# Editing a nanobody against an XRE-family regulator

The surface covered by the nanobody was a patchwork of helices and loops, with charged side chains and exposed backbone lying beside aromatic and aliphatic groups. It belonged to a DNA-binding transcriptional regulator with an XRE-family helix-turn-helix domain, from Propionispira arboris.

Target sequence: MSIGENLRKLRSDNKLTQKNLADILNVSRTTYVKYETDSIKLSFEKASKLADFFEVTTDYLLEKQTKTNPAISFLESEPSYSLDLAKIINQAEIIFNGNTYKLNDTYRKKILASIEVTLTDMKNNNQNL

Starting nanobody: QVKLQESGGGLVQPGESLTLSCAVSVRNLRLYSMGWYRQAPGKQREMVASISPDGGTRYLDSVKGRFTVSRDNTKNTVKLQMNSLKPEDTAIYYCNALKRYGDVPLDYWGQGTQVTVSS

Predicted complex (target, then binder):
Amino acid sequence: MSIGENLRKLRSDNKLTQKNLADILNVSRTTYVKYETDSIKLSFEKASKLADFFEVTTDYLLEKQTKTNPAISFLESEPSYSLDLAKIINQAEIIFNGNTYKLNDTYRKKILASIEVTLTDMKNNNQNL
Amino acid sequence: QVKLQESGGGLVQPGESLTLSCAVSVRNLRLYSMGWYRQAPGKQREMVASISPDGGTRYLDSVKGRFTVSRDNTKNTVKLQMNSLKPEDTAIYYCNALKRYGDVPLDYWGQGTQVTVSS
């Protein structure tokens, strides 16, 4: 993924306009579009401003080679951290395979019930007991 | 480091109102889905209200019409207006923030504020 493609993905995932990011960089929208199309180079100063805005590292934004997603690396450094799936499903929005879902209570209950059935079936068939 | 600080809890009489506030130490709150959760003694924590980055709201059935969640992305604050309070609303109320970092969800919690509705 090119830098311009990564910028477009970050912008669209957060439902921002090209004008929103152009204003952050203090450039015209037309100039910003050239960053997204890789028609001009993004300076380190401008990359740093966008990384600060998106609350990501400059390495993530510039697609520097890293063996570990910085968010995953942060989570792995927290010795007692764990993700409770029920808490995630009870949020206003959930993300599954990169898609955002706004669940109502009916579908939330269906998802939780499906998980419980599956885990119970797994436990009953698990020879690790 | 993302920090959430709740305020506005207290002791009230049935039928009274409270406004909870959550101050969020982030650069851009618009990157976050925000929620209010509560936990009464001996009970599981439950979602009370949530508000997406674009302003969409959701509510626990038992608080619909009484509670209103709102956000101010310029002041990095989230509020829960709680009207017509009942004794069953007594709990510790927690602010929650959720942000994506790529495809990884990052989940943050406040320390909570006590709401007590006298019987």

All structures and outcomes here were computed, and none was confirmed by experiment. Each mutant was made from, and compared with, the best design so far, called the template.

## 1. p.Lys99Arg and p.Arg100Glu

The CDR3 edits p.Lys99Arg and p.Arg100Glu were predicted to diminish binding, and the starting design remained the template. Binder Lys99 had hydrogen-bonded to the backbone of target Phe54 and Glu55, while binder Arg100 lay near target Lys9. Reversing a charge beside that lysine looked favorable, but the mutant could not be placed reliably, so its contacts offered no explanation.

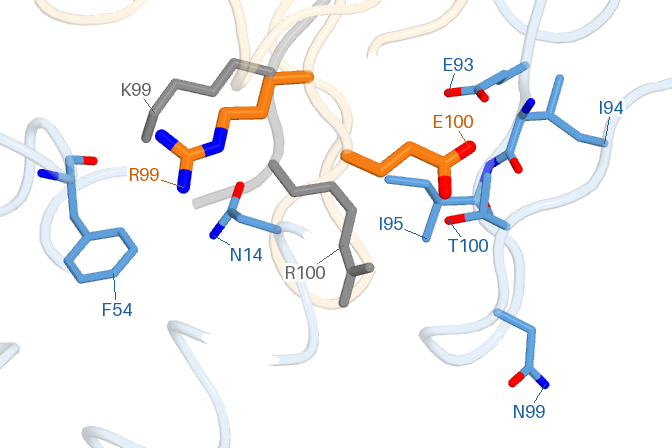
Edits p.Lys99Arg and p.Arg100Glu are laid onto the template's pose, with old side chains gray, new ones orange and target residues, including Asn14 and Phe54, blue. Each close-up shows one of several predicted models, with close polar atoms joined by dashes; the description keeps to bonds found in a majority of the models.

## 2. p.Pro53Leu and p.Gly102Ala

With p.Pro53Leu in CDR2 and p.Gly102Ala in CDR3, the mutant ranked higher and became the template. The proline had lacked a consistent partner, whereas leucine rested against target Asn14. The glycine had only grazed target Tyr60, whereas alanine nestled against Tyr60, Pro70 and Ala71. Added packing at either site may have outweighed a new, unfavorable approach of binder Asp103 to target Asp13.

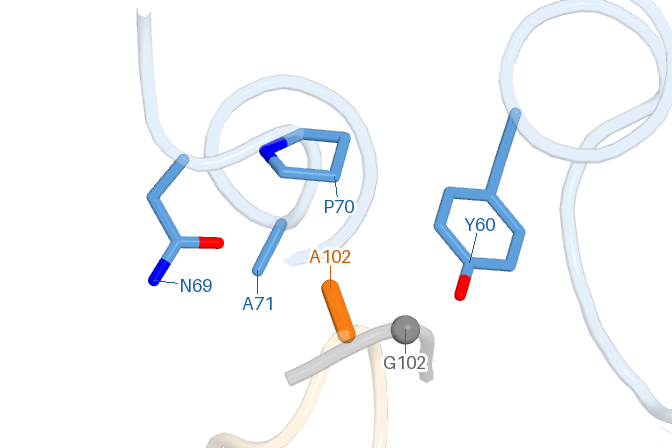
Edit p.Gly102Ala is shown with target Tyr60, Asn69, Pro70 and Ala71.

## 3. p.Leu31Ile and p.Leu98Asp

Combining p.Leu31Ile in CDR1 with p.Leu98Asp in CDR3 left predicted binding about the same, and the template was kept. Isoleucine met the same target residues as leucine had: Asn14, Phe53, Phe54 and Glu55. Binder Asp98 turned a glancing contact with target Lys87 into a salt bridge. Such pairs often barely repay the cost of shedding water, which may have been the case here.

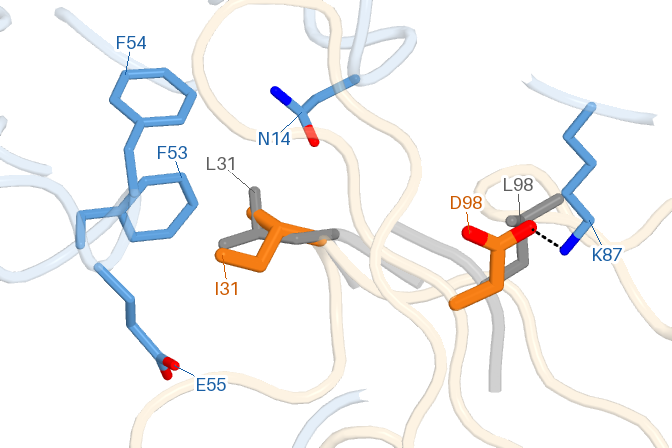
Edits p.Leu31Ile and p.Leu98Asp are shown with target Asn14, Phe54, Glu55 and Lys87.

## 4. p.Leu31Ile, p.Lys99Arg and p.Asp107Ser

The mutant carrying p.Leu31Ile, p.Lys99Arg and p.Asp107Ser was expected to be a much stronger binder and became the template. Binder Ile31 lay against target Asn14, Phe54 and Glu55, but no longer Phe53. Binder Arg99 kept the lysine's hydrogen bonds and added packing against target Glu55, while binder Tyr101 lost touch with target Ala71.

In CDR3, Ser107 preserved the main-chain pairing with target Ser82. It gave up the aspartate's salt bridge to target Lys87 but also removed a negative charge from beside target Asp84. Relief of that repulsion and the arginine's packing were both plausible contributors, though no edit was tested alone.

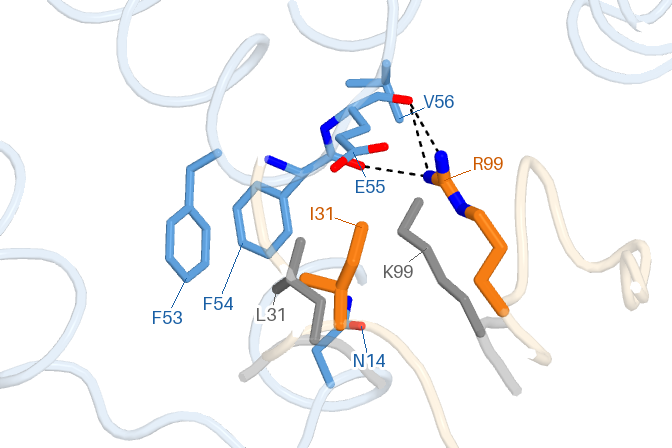
Edits p.Leu31Ile and p.Lys99Arg are shown with target Asn14, Phe53, Phe54 and Glu55.

## 5. p.Arg30Leu, p.Arg99Phe and p.Ser107Thr

Together, p.Arg30Leu, p.Arg99Phe and p.Ser107Thr were predicted to be very harmful and were discarded. Both arginines had donated hydrogen bonds to the target backbone, binder Arg30 at Asn14 and Lys15, and binder Arg99 at Phe54 and Glu55. Leucine and phenylalanine side chains cannot do this, which may explain why no dependable binding mode emerged.

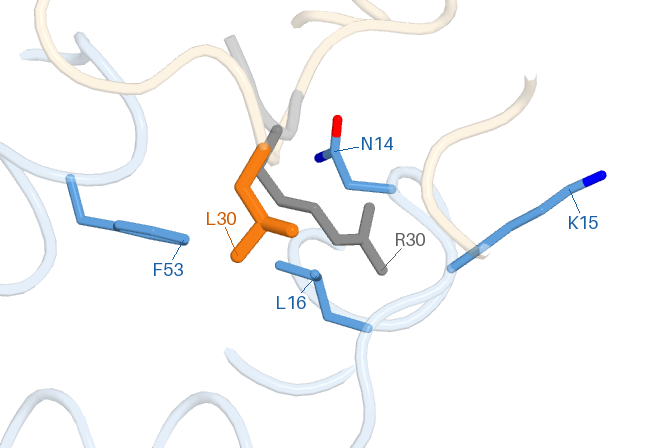
Edit p.Arg30Leu is shown with target Asn14, Lys15, Leu16 and Phe53.

## 6. p.Pro105Val and p.Ser107Lys

After p.Pro105Val and p.Ser107Lys, the nanobody ranked far lower, so the template stood. Binder Pro105 had leaned on target Lys87 and Ile88, and its ring probably stiffened CDR3 near the pairing with target Ser82. The mutant's placement was uncertain, but valine may have loosened the loop, or lysine crowded it.

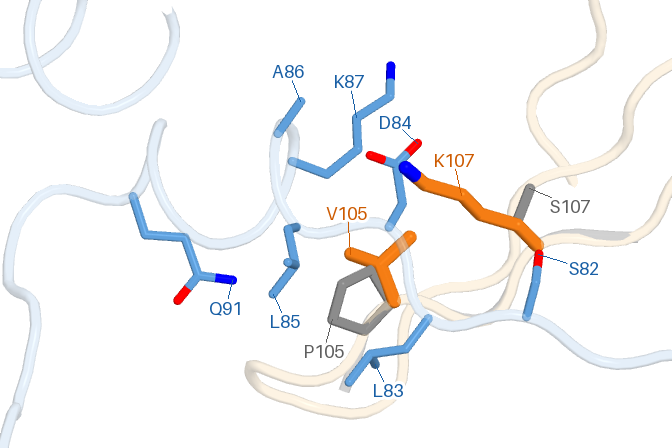
Edits p.Pro105Val and p.Ser107Lys are laid onto the template's pose beside target Ser82, Asp84 and Lys87.

## 7. p.Pro105Thr and p.Ser107Asp

The pair p.Pro105Thr and p.Ser107Asp was predicted to diminish binding sharply and was dropped. The nanobody shifted, and neither new residue held a lasting contact, forfeiting the links to target Ser82, Lys87 and Ile88. Binder Tyr101 also lost its hydrogen bond to the backbone of target Thr57. Aspartate had paired with target Ser82 in an earlier template, suggesting that losing the proline contributed.

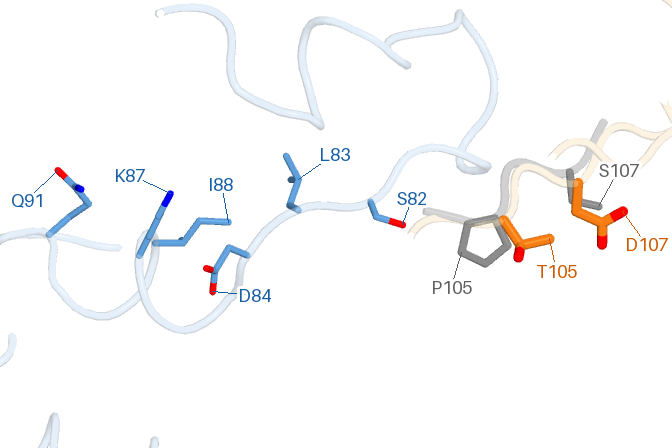
Edits p.Pro105Thr and p.Ser107Asp are shown with target Ser82, Asp84, Lys87 and Ile88.

## 8. p.Ile31Phe, p.Pro105Thr and p.Ser107Asp

A mutant with p.Ile31Phe, p.Pro105Thr and p.Ser107Asp was predicted to bind far worse than the template, which was retained. No convincing complex formed in the prediction. Phenylalanine may have been too bulky for the isoleucine's place against target Asn14, Phe54 and Glu55, but the other two edits had already ranked far lower without it.

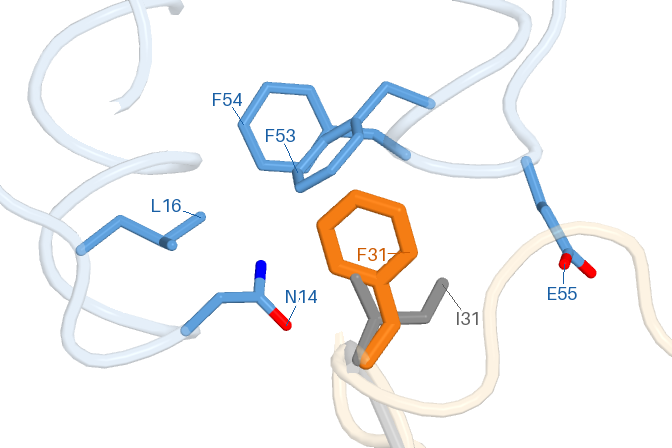
Edit p.Ile31Phe is laid onto the template's pose beside target Asn14, Phe54 and Glu55.

## 9. p.Leu98Trp, p.Ser107Gly and p.Tyr108Met

Introducing p.Leu98Trp, p.Ser107Gly and p.Tyr108Met into CDR3 gave a mutant that ranked much lower and was set aside. Methionine removed the ring that had lain against target Tyr81, glycine could have slackened the backbone opposite target Ser82, and tryptophan added bulk near target Lys87. Without a trustworthy pose, these possibilities remained open.

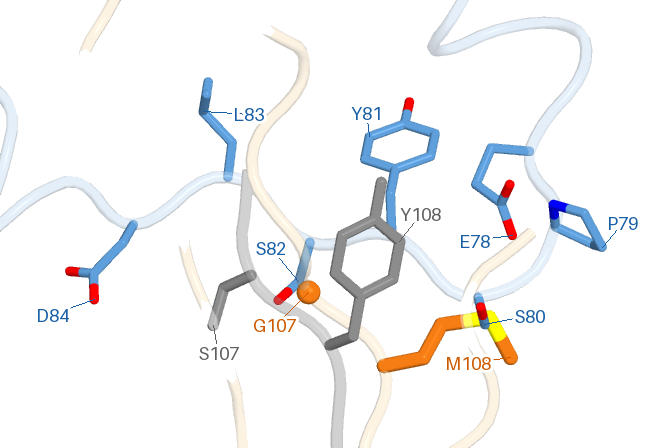
Edits p.Tyr108Met and p.Ser107Gly are laid onto the template's pose beside target Ser80, Tyr81 and Ser82.

## 10. p.Tyr32Phe, p.Leu98Tyr and p.Leu106Tyr

The edits p.Tyr32Phe, p.Leu98Tyr and p.Leu106Tyr were expected to make a far weaker binder and were not kept. Binder Tyr32 in CDR1 had hydrogen-bonded to target Glu55, presumably through the hydroxyl that phenylalanine lacks. Binder Leu106 had fitted against target Phe74 and Leu75, where tyrosine may have been too large or polar. The new contacts could not be established.

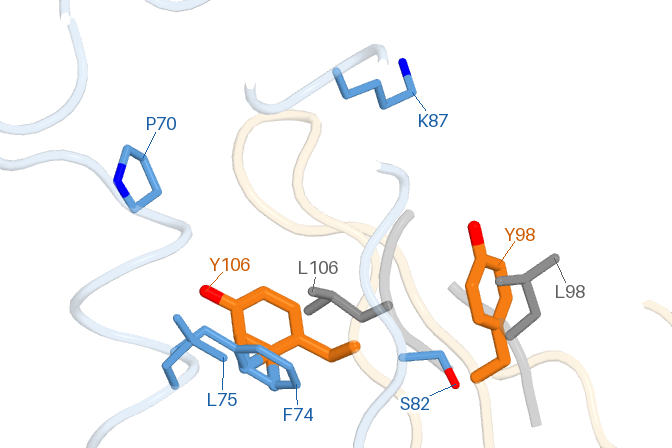
Edits p.Leu106Tyr and p.Leu98Tyr are shown with target Phe74, Leu75 and Lys87.

## 11. p.Arg30Tyr and p.Tyr101Arg

With p.Arg30Tyr and p.Tyr101Arg, predicted binding was much worse, leaving the template unchanged. Binder Tyr101 had sat among target Val56, Tyr60 and Phe74, a largely nonpolar setting probably ill suited to a charge. Binder Arg30's hydrogen bonds were also at risk, although the mutant's position was too uncertain to tell.

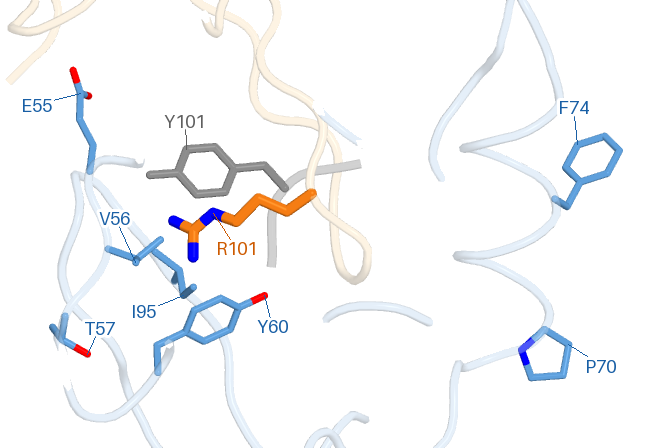
Edit p.Tyr101Arg is shown with target Val56, Thr57, Tyr60 and Phe74.

## 12. p.Val104Leu and p.Pro105Thr

The adjacent CDR3 edits p.Val104Leu and p.Pro105Thr were predicted to be strongly harmful and were rejected. Binder Val104 had touched target Ala71, and the mutant had no well-defined placement. Every mutant replacing binder Pro105 had ranked far lower, pointing to a role for its ring, though each carried other edits.

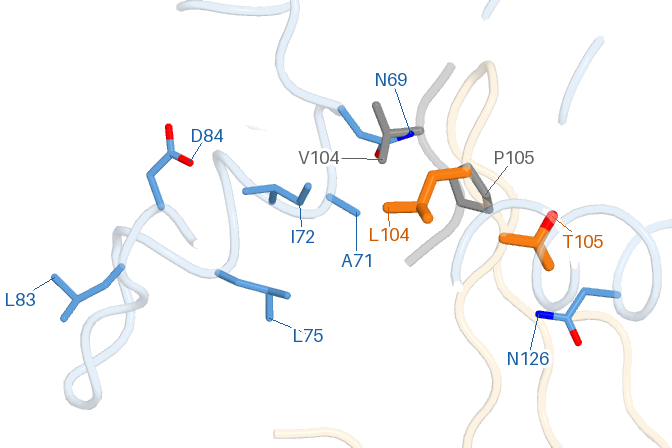
Edits p.Val104Leu and p.Pro105Thr are shown with target Ala71, Leu75 and Asp84.

## 13. p.Arg27Ala, p.Leu53Pro and p.Tyr108Gln

The combination of p.Arg27Ala, p.Leu53Pro and p.Tyr108Gln ranked far lower and was not adopted. In CDR1, Ala27 kept the contacts with target Glu55 but lost the salt bridge to target Asp52, while binder Pro53 only brushed target Asn14.

Binder Gln108 stayed against target Tyr81 and hydrogen-bonded to target Ser80. Binder Lys3 gained a salt bridge to target Glu78, and binder Tyr32 a hydrogen bond to target Tyr81. These additions apparently did not compensate for the losses.

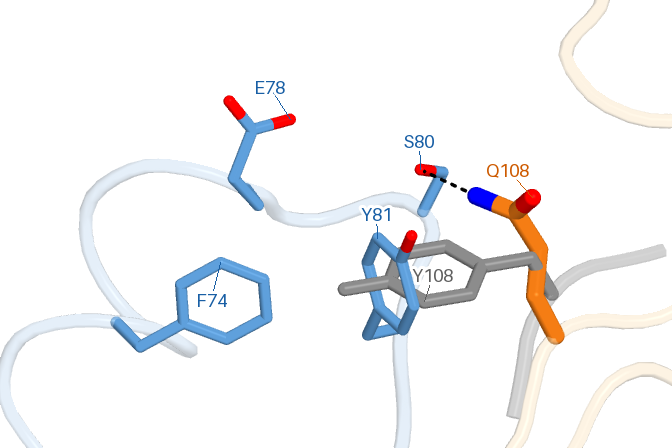
Edit p.Tyr108Gln is shown with target Phe74, Glu78, Ser80 and Tyr81.

## 14. p.Arg100Glu and p.Ala102Asp

Adding p.Arg100Glu and p.Ala102Asp was predicted to diminish binding greatly, and the template stayed. Binder Arg100 had no regular partner, but binder Ala102 had lain against target Tyr60. Partly burying a carboxylate there would probably be costly, though no reliable pose supported that reading.

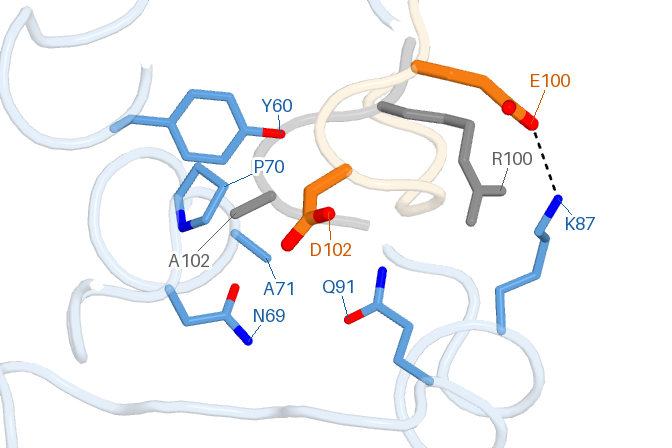
Edits p.Arg100Glu and p.Ala102Asp are shown with target Tyr60, Pro70, Ala71 and Lys87.

## 15. p.Ile31Leu, p.Asp54Trp and p.Ser107Asn

The mutant bearing p.Ile31Leu, p.Asp54Trp and p.Ser107Asn was expected to be a much weaker binder and was discarded. Its binding mode was unresolved. Earlier templates had accommodated binder Leu31, so suspicion fell more on the CDR2 tryptophan, which replaced an aspartate against target Lys15, or on the asparagine opposite target Ser82.

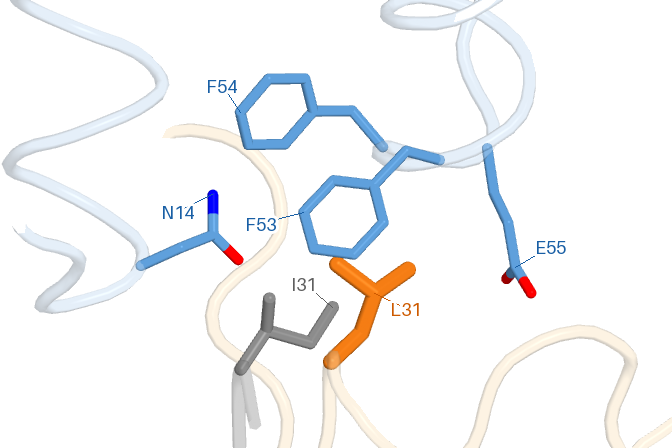
Edit p.Ile31Leu is shown with target Asn14, Phe53, Phe54 and Glu55.

## What the predictions favored

The best design was mutant 4, carrying p.Leu31Ile, p.Pro53Leu, p.Lys99Arg, p.Gly102Ala and p.Asp107Ser. It ranked far higher than the start, and its interface was predicted with moderate confidence.

Final nanobody: QVKLQESGGGLVQPGESLTLSCAVSVRNLRIYSMGWYRQAPGKQREMVASISLDGGTRYLDSVKGRFTVSRDNTKNTVKLQMNSLKPEDTAIYYCNALRRYADVPLSYWGQGTQVTVSS

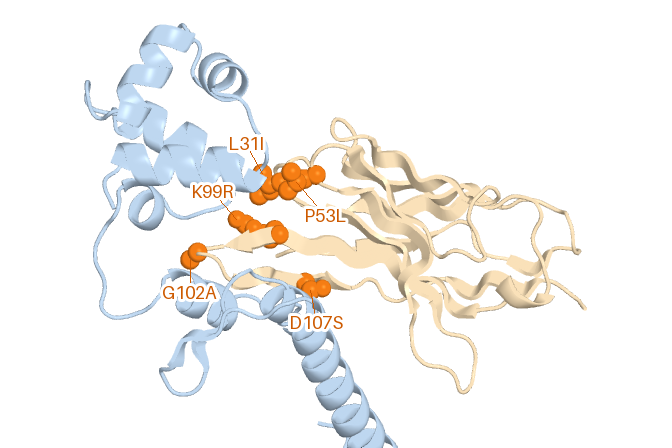
The final complex is shown with the target pale blue, the binder pale orange and side chains differing from the start as orange spheres.

Because edits always came in groups, preferences at single positions remained inferences. Around target Phe54 and Glu55, the predictions favored hydrogen-bond donors, supplied by binder Asn28, Tyr32 and Arg99, beside an aliphatic residue at position 31. Binder Arg27 complemented target Asp52, while binder Arg30, Leu53 and Asp54 covered the target from Asn14 to Leu16.

In CDR3, they favored aromatic Tyr101 and small Ala102 against target Tyr60, followed by nonpolar Val104, Pro105 and Leu106. Small, neutral Ser107 then paired with target Ser82, and binder Tyr108 met target Tyr81. They disfavored combinations that stripped the contacting arginines, put charge at binder position 101 or 102, replaced Pro105, or added bulk at binder position 54, 106 or 107.